Nanobody variants against the RNA-binding protein KhpA

The target is the bacterial RNA-binding protein KhpA: MKEFIEFIAKHLVDNPDTVQLEESTPDEKTIELTLKVGAEDVGKVIGKQGKTAQAMRTLLTAIAAKEGKRAILKILD

The starting binder is a nanobody of 123 residues: EVQLVESGGGLVQPGGSLRLSCAASGFTFSNNVMGWFRQAPGQEREFVALIDVSTGFTDYSDSARGRFTISRDNAKNTVYLQMNSLKPEDTGVYFCAAWVVQRRRGGSLDLYWGQGTQVTVSS

Here is the predicted structure of the unmutated complex.
């Protein structure tokens, strides 16, 4: 599931080794992914006006939909 | 400029097959995720299939699993969706999507959509 998001995030940042992705299911119909990156890379995963984060949320929504669930992407520094 | 051009849609009877193509230009397949989405009238755009074009790793919606196959031809910069055992519920506009990593200063991930190709499954 998270492989696509992790793949993309590691190619966006300067420090791929700092990329951490945690998956949780806060309820039966929701998948939550928490993406942690180094502080210097946070801007790269959010992007100008949030465009990069939105593209990742669209991808995550697609992945979650295969299980009939809605998706939440949290980005932590 | 990135462009995605879908083709291969049409009218088909239930149980029939179609192969959709998405020809990409403006980038060469490397570290991309690509996929197919569809939209029926009055509905939101729905996920169908994804592929990591570098590794060939794929994922499918439950409605597509077992009937549809996403594949790629990196030499032709093209992604395919083979659709078998089509049902009236598969009717809609099928869109190609590409997540493109821009490695220029600052880095970015851009999401591009094609214009869509109509698939109609009707007797």
């Amino acid at each position: 599931m998270k492989e696509f998001i992790e793949f993309i995030a590691k190619h966006l940042v300067d420090n791929p080794d700092t990329v951490q992705l945690e998956e949780s299911t806060p309820d039966e119909k929701t998948i939550e992914l928490t993406l942690k990156v180094g502080a210097e890379d946070v801007g790269k995963v959010i992007g100008k006006q949030g465009k990069t984060a939105q593209a990742m949320r669209t991808l995550l929504t697609a992945i979650a939909a295969k299980e009939g669930k809605r998706a939440i992407l949290k980005i932590l520094d | 400029e990135v462009q995605l051009v879908e083709s291969g849609g049409g009218l088909v009877q239930p149980g029939g097959s179609l192969r959709l193509s998405c020809a990409a230009s403006g980038f060469t397949f490397s570290n991309n995720v690509m996929g197919w989405f569809r939209q029926a009238p009055g509905q939101e755009r729905e996920f169908v299939a994804l592929i990591d074009v570098s590794t060939g790793f794929t994922d499918y919606s439950d409605s597509a699993r077992g009937r549809f196959t996403i594949s790629r031809d990196n030499a032709k910069n093209t992604v395919y969706l083979q659709m078998n055992s089509l049902k009236p519920e598969d009717t809609g506009v099928y869109f190609c999507a590409a997540w493109v990593v821009q490695r220029r200063r600052g880095g970015s991930l851009d999401l591009y959509w094609g214009q869509g190709t109509q698939v109609t499954v009707s007797s």

The site on KhpA is mostly helical. Target residues Phe4, Phe7, Ile8 and Leu12 form a nonpolar surface with Ala55, Met56, Leu59, Ala62 and Ile63, accompanied by polar residues such as His11, Asp14, Lys44, Thr52, Thr58 and Lys66. The nanobody meets it with its three binding loops, CDR1 to CDR3, and part of its framework. Numbering runs sequentially along each chain and follows no antibody scheme.

Every structure and outcome here is a computed prediction, with nothing measured at the bench. Each candidate is made from, and compared with, the incumbent, meaning the best design so far.

The first candidate changes binder Trp99 to Leu, and the modelled interaction gets weaker. In CDR3, the tryptophan lies against target Ala55 and Leu59 and hydrogen bonds to the Ala55 backbone. The variant cannot be placed reliably on the target, but leucine is smaller and has no side-chain donor, so it probably gives up both packing and the bond.

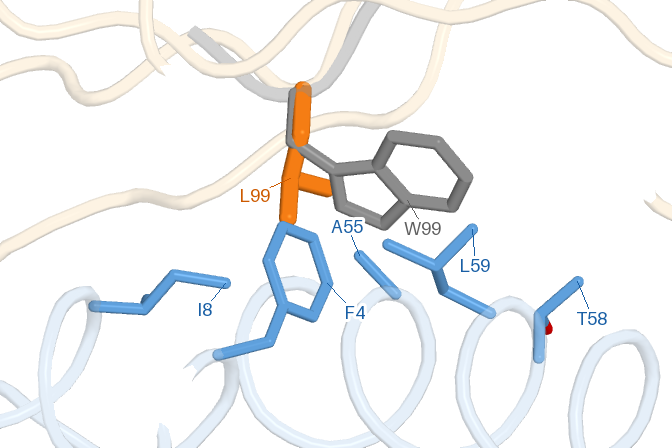
Binder Trp99 to Leu near target Ala55, Thr58 and Leu59, with the old side chain gray, the new one orange and target residues blue. Dashes in these pictures mark polar contacts in a single prediction; the description keeps to bonds found in a majority of the models.

Changing binder Ser108 to Asn and Leu109 to His, both in CDR3, makes the modelled interface deteriorate. Ser108 only grazes the target, whereas Leu109 nestles among target Ile8, Leu12, Thr52, Ala55 and Met56, its backbone hydrogen bonding to Thr52. No dependable pose emerges. A polar ring in that greasy setting is the likelier cause, though this pair does not separate the substitutions.

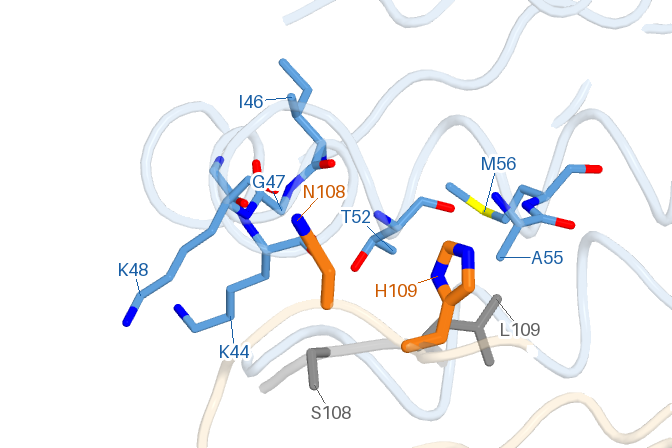
Binder Ser108 to Asn and Leu109 to His, laid onto the incumbent's pose near target Lys44, Thr52, Ala55 and Met56.

With binder Val33 to Lys in CDR1 and Asp59 to Asn in CDR2, the modelled interaction stays about the same. Position 33 keeps target Phe4 and trades Ile8 for Leu59. Position 59 loses its salt bridge to target Lys66 but hydrogen bonds to the backbone of Ala62 and Ile63. Gains and losses may cancel, and neither substitution is kept.

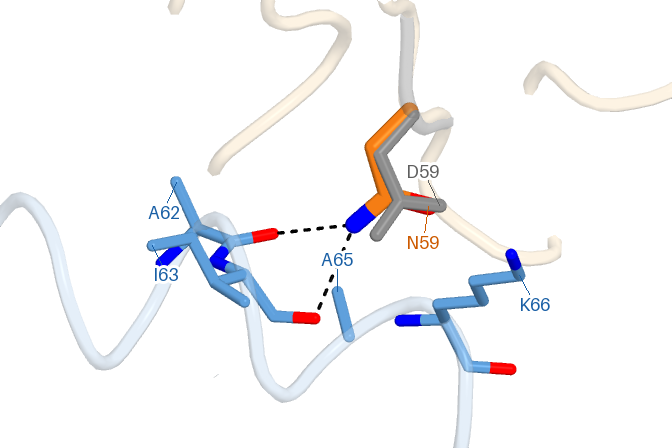
Binder Asp59 to Asn near target Ala62, Ile63 and Lys66, with the old binder laid onto the new pose.

Binder Ile51 to Arg, together with Leu109 to Asp, gives a weaker modelled interaction. Ile51, in CDR2, hardly reaches target Phe4, while aspartate at 109 would bring a charge into leucine's largely nonpolar niche. Stripping water from a carboxylate is costly, which may explain the result, but the variant's placement is uncertain and the arginine could contribute.

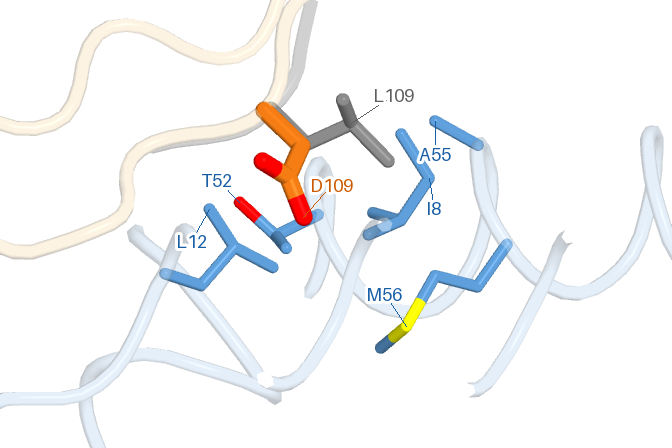
Binder Leu109 to Asp, laid onto the incumbent's pose among target Ile8, Leu12, Thr52, Ala55 and Met56.

Binder Phe57 to Tyr leaves the modelled interface about as good as before. This CDR2 ring keeps target Phe4 and loses Glu3, while elsewhere binder Asn31 gains a hydrogen bond to target His11. The added hydroxyl seems to offer no net benefit, and the starting design remains the incumbent.

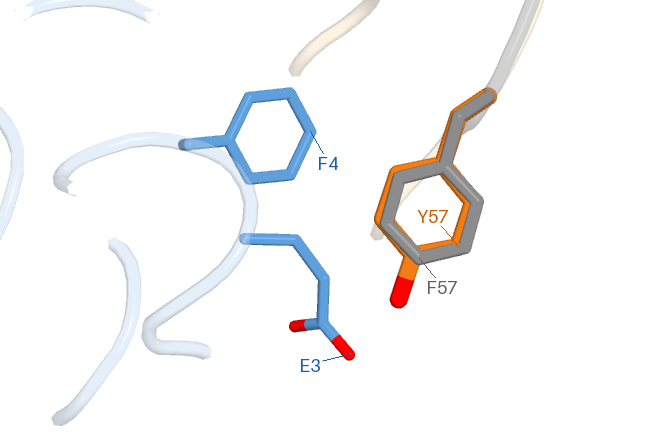
Binder Phe57 to Tyr beside target Glu3 and Phe4.

The next candidate pairs binder Asn32 to Ala with Val101 to Ile, and the modelled interface improves. Position 32, in CDR1, only skims target Phe7 either way. In CDR3, valine touches target His11, while isoleucine, a carbon larger, also reaches Phe7 and Ile8. That added nonpolar packing is a plausible cause, although neither substitution is tested alone. Both enter the new incumbent.

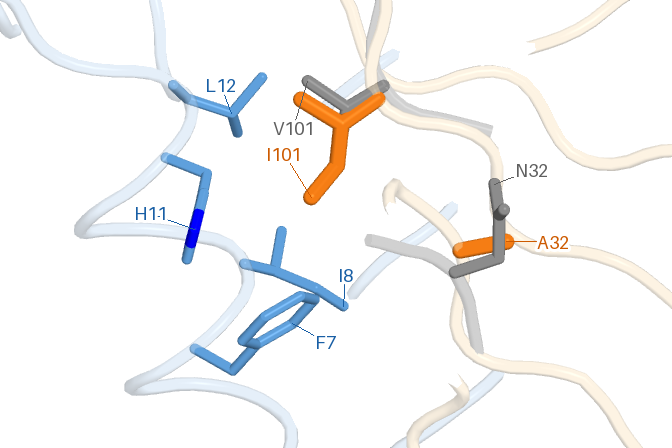
Binder Asn32 to Ala and Val101 to Ile with target Phe7, Ile8, His11 and Leu12.

When binder Trp99 changes to Tyr, the modelled interaction gets much weaker. The incumbent's indole covers target Ala55, Thr58 and Leu59 while bonding to the Ala55 backbone, and the variant finds no convincing pose. Tyrosine is also aromatic and can donate a hydrogen bond, so the ring's size and the donor's exact position appear to matter.

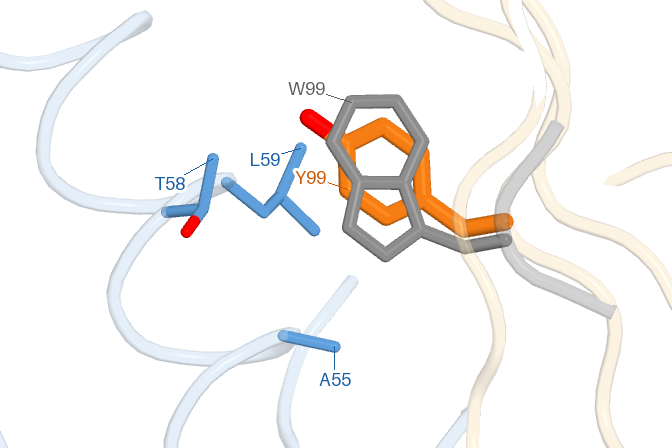
Binder Trp99 to Tyr beside target Ala55, Thr58 and Leu59.

Combining binder Leu50 to Tyr with Leu109 to Gln makes the modelled interface deteriorate sharply. Leu50, in CDR2, rests against target Phe4, Leu59 and Ile63, where tyrosine may be too bulky. Glutamine would put a polar amide beside target Ile8, Leu12 and Met56. The variant has no trustworthy pose, and either substitution or both could be responsible.

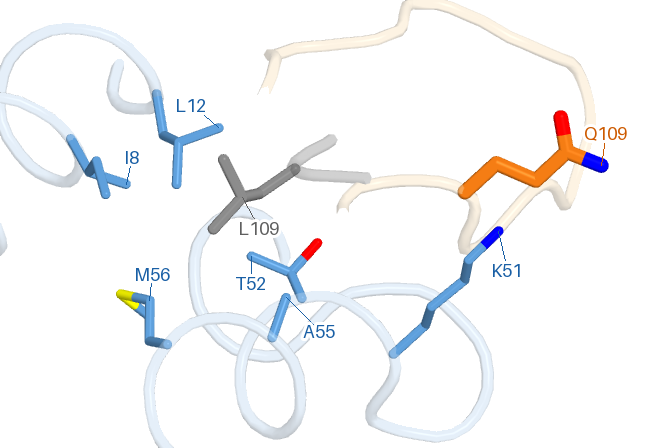
Binder Leu109 to Gln, laid onto the incumbent's pose near target Ile8, Leu12, Thr52 and Met56.

After binder Asp52 to Ile, the modelled interaction gets stronger. Both versions of this CDR2 residue lie against target Phe4 and Phe7, so the gain probably comes from chemistry: hydrocarbon suits those rings better than a carboxylate that prefers water. Although binder Ser54 loses its contact with target Phe7, this candidate becomes the incumbent.

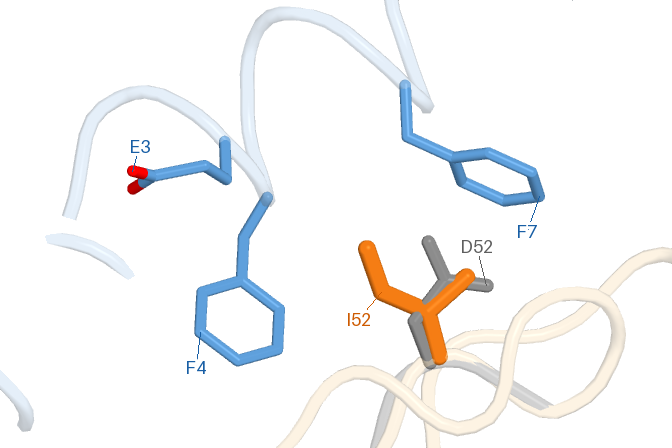
Binder Asp52 to Ile with target Glu3, Phe4 and Phe7.

A candidate carrying binder Trp99 to Phe and Ile101 to Val has a far weaker modelled interaction. Phenylalanine keeps target Leu59 but loses Ala55, Thr58 and the backbone hydrogen bond. Valine keeps target Ile8, His11 and Leu12 but loses Phe7. Binder Arg103 gains a hydrogen bond to the target's Val13 backbone and a salt bridge to Asp14, without making up the difference. The earlier substitutions at 99 point to the missing tryptophan, though valine may share the blame.

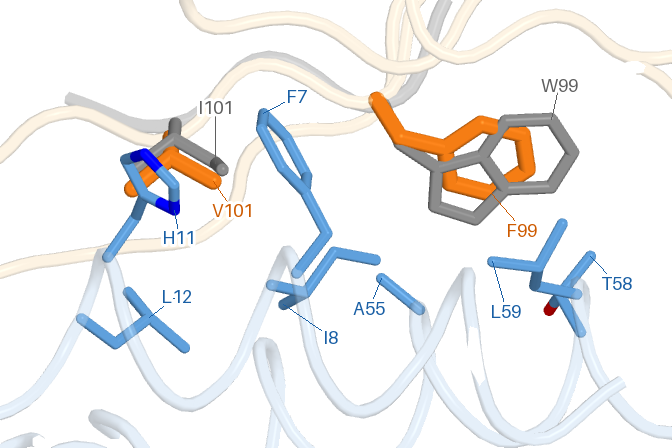
Binder Trp99 to Phe and Ile101 to Val near target Phe7, His11, Ala55 and Leu59.

Binder Ser108 to Asn, on its own, leaves the modelled interaction essentially unchanged. Either side chain merely brushes target Leu12 and Thr52, and serine stays. This tolerance suggests that histidine at 109 caused the loss when the two were paired earlier.

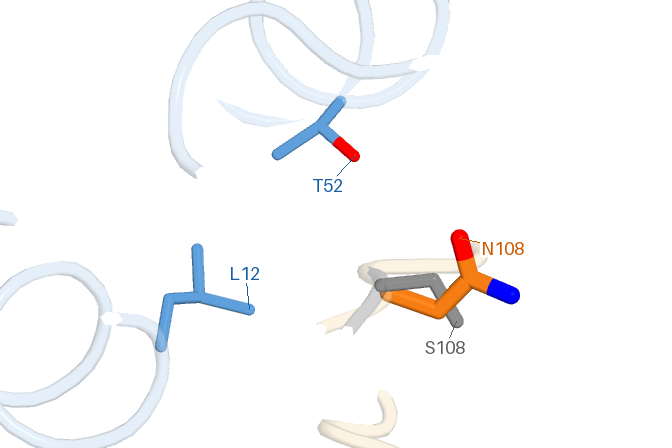
Binder Ser108 to Asn near target Leu12 and Thr52.

With binder Gly107 to Pro, the modelled interface improves. Glycine scarcely meets target Leu12, whereas the proline ring sits against both Leu12 and Lys44, and binder Arg103 gains a salt bridge to target Asp14. Proline also restricts the backbone, so it may hold CDR3 in a suitable shape. The substitution is carried forward.

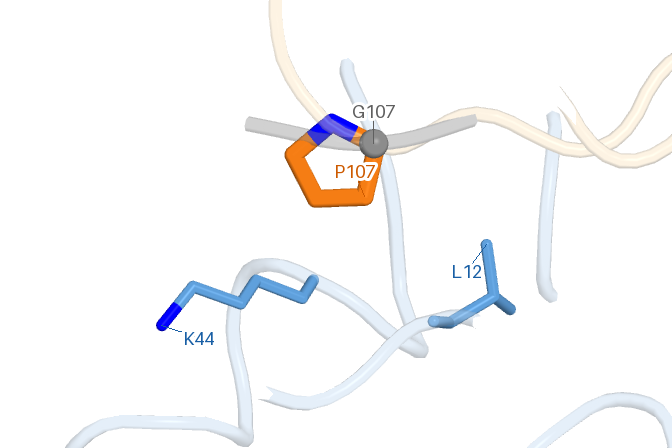
Binder Gly107 to Pro with target Leu12 and Lys44.

Changing binder Ile101 to Leu weakens the modelled interaction. Leucine retains target Phe7, Ile8 and His11 and even adds Leu12, so the contacts do not explain the loss. Isoleucine branches closer to the backbone, which might suit the loop better, and it stays.

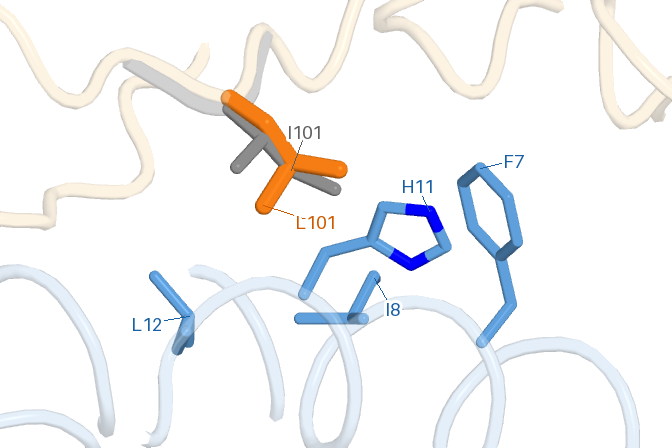
Binder Ile101 to Leu among target Phe7, Ile8, His11 and Leu12.

Binder Pro107 to Phe causes the modelled interface to deteriorate. The larger ring still touches target Leu12 but loses Lys44, and the salt bridge from binder Arg103 to target Asp14 disappears. This suggests that proline contributes through its shape or stiffness, which nonpolar bulk cannot replace.

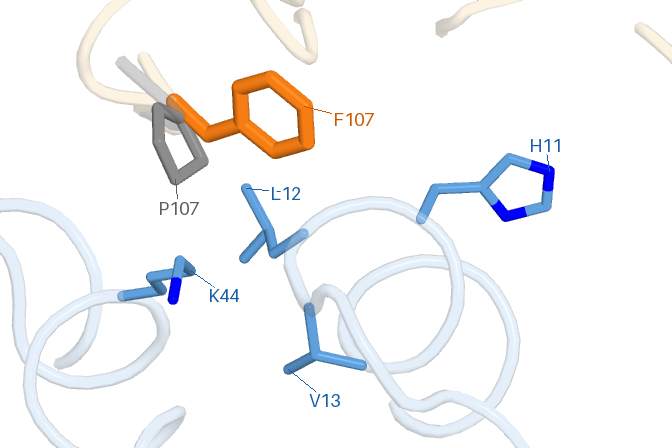
Binder Pro107 to Phe near target His11, Leu12, Val13 and Lys44.

For binder Leu111 to Phe, in CDR3, the modelled interaction gets weaker. Both residues lean on target Thr58, and binder Leu109 gains contact with target Met56, so the contacts offer no clear reason. A flat, rigid ring may simply fit less comfortably here. The incumbent keeps leucine.

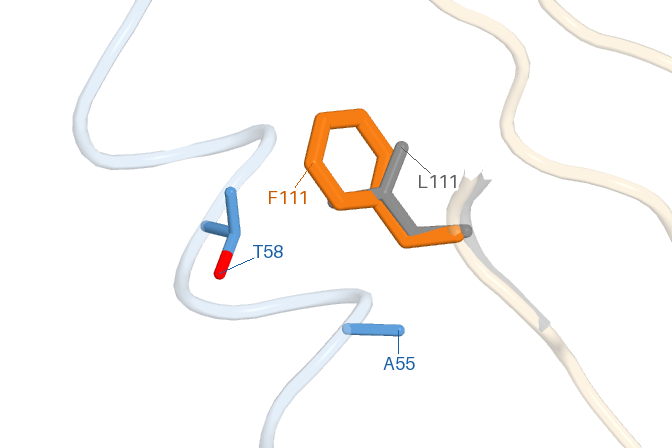
Binder Leu111 to Phe beside target Ala55 and Thr58.

Another candidate changes binder Leu50 to Ile, and the modelled interface holds roughly steady. Both isomers touch target Phe4, Leu59 and Ile63. New contacts from binder Phe47 to target Ile63 and from binder Leu109 to target Met56 bring no evident advantage, so leucine remains.

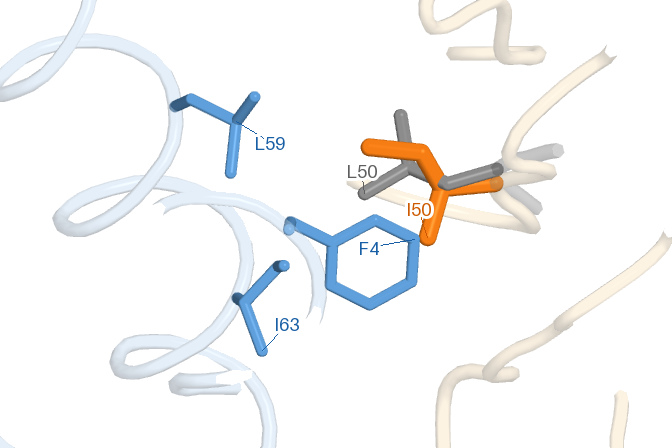
Binder Leu50 to Ile with target Phe4, Leu59 and Ile63.

Binder Phe57 to Trp makes little difference to the modelled interaction. The larger ring meets the same target residues, Glu3 and Phe4, and is not adopted. Taken with the tyrosine result, this suggests that the position accepts aromatic rings of varied size.

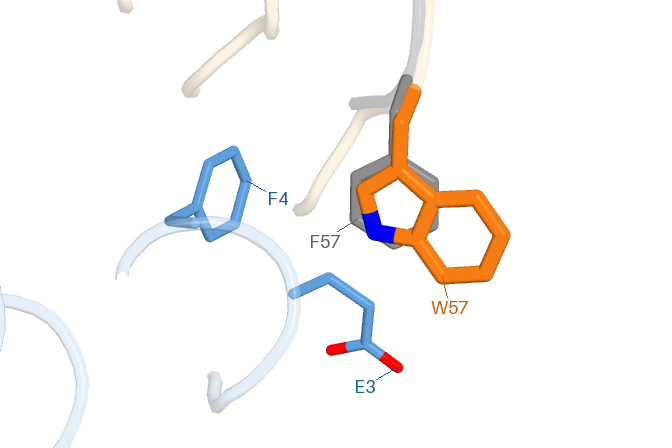
Binder Phe57 to Trp beside target Glu3 and Phe4.

The best design overall carries Asn32 to Ala, Asp52 to Ile, Val101 to Ile and Gly107 to Pro. Its modelled interaction is far stronger than that of the starting design, and its interface is predicted with moderate confidence.

Its sequence is: EVQLVESGGGLVQPGGSLRLSCAASGFTFSNAVMGWFRQAPGQEREFVALIIVSTGFTDYSDSARGRFTISRDNAKNTVYLQMNSLKPEDTGVYFCAAWVIQRRRGPSLDLYWGQGTQVTVSS

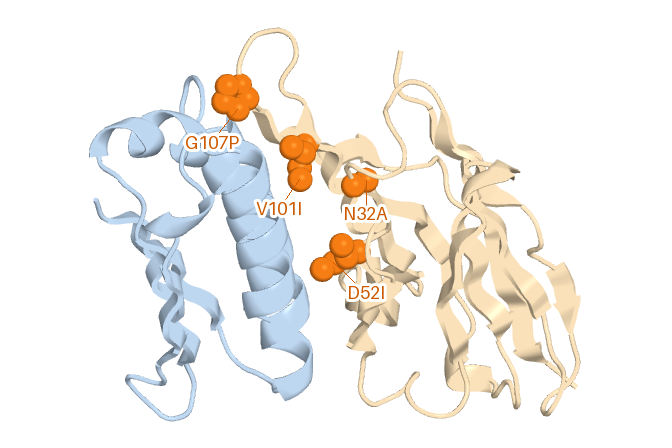
The whole final complex, with the target pale blue, the binder pale orange and the side chains that differ from the start as orange spheres.

Against KhpA, the predictions favor a binder that covers the nonpolar helical surface with closely fitting side chains. In CDR3, they favor tryptophan at 99, spanning target Ala55, Thr58 and Leu59 with a hydrogen bond to the backbone, and leucine at 109, against target Ile8, Thr52 and Ala55. They also favor isoleucine at 101 against target Phe7, Ile8 and His11, and proline at 107 against Leu12 and Lys44. In CDR2, they favor isoleucine over aspartate at 52, beside the target's phenylalanines.

There is more latitude elsewhere in the binder: leucine or isoleucine at 50, phenylalanine, tyrosine or tryptophan at 57, and serine or asparagine at 108. Binder Arg103 and Asp59 form salt bridges with target Asp14 and Lys66 respectively, though neither bridge is shown to be essential.

The predictions argue against smaller side chains at binder position 99, leucine at 101, and phenylalanine at 107 or 111. Polar or charged residues at 109 also look best avoided, although each was tried only alongside another substitution. Throughout, matching shape and chemistry seems to count for more than simply adding contacts.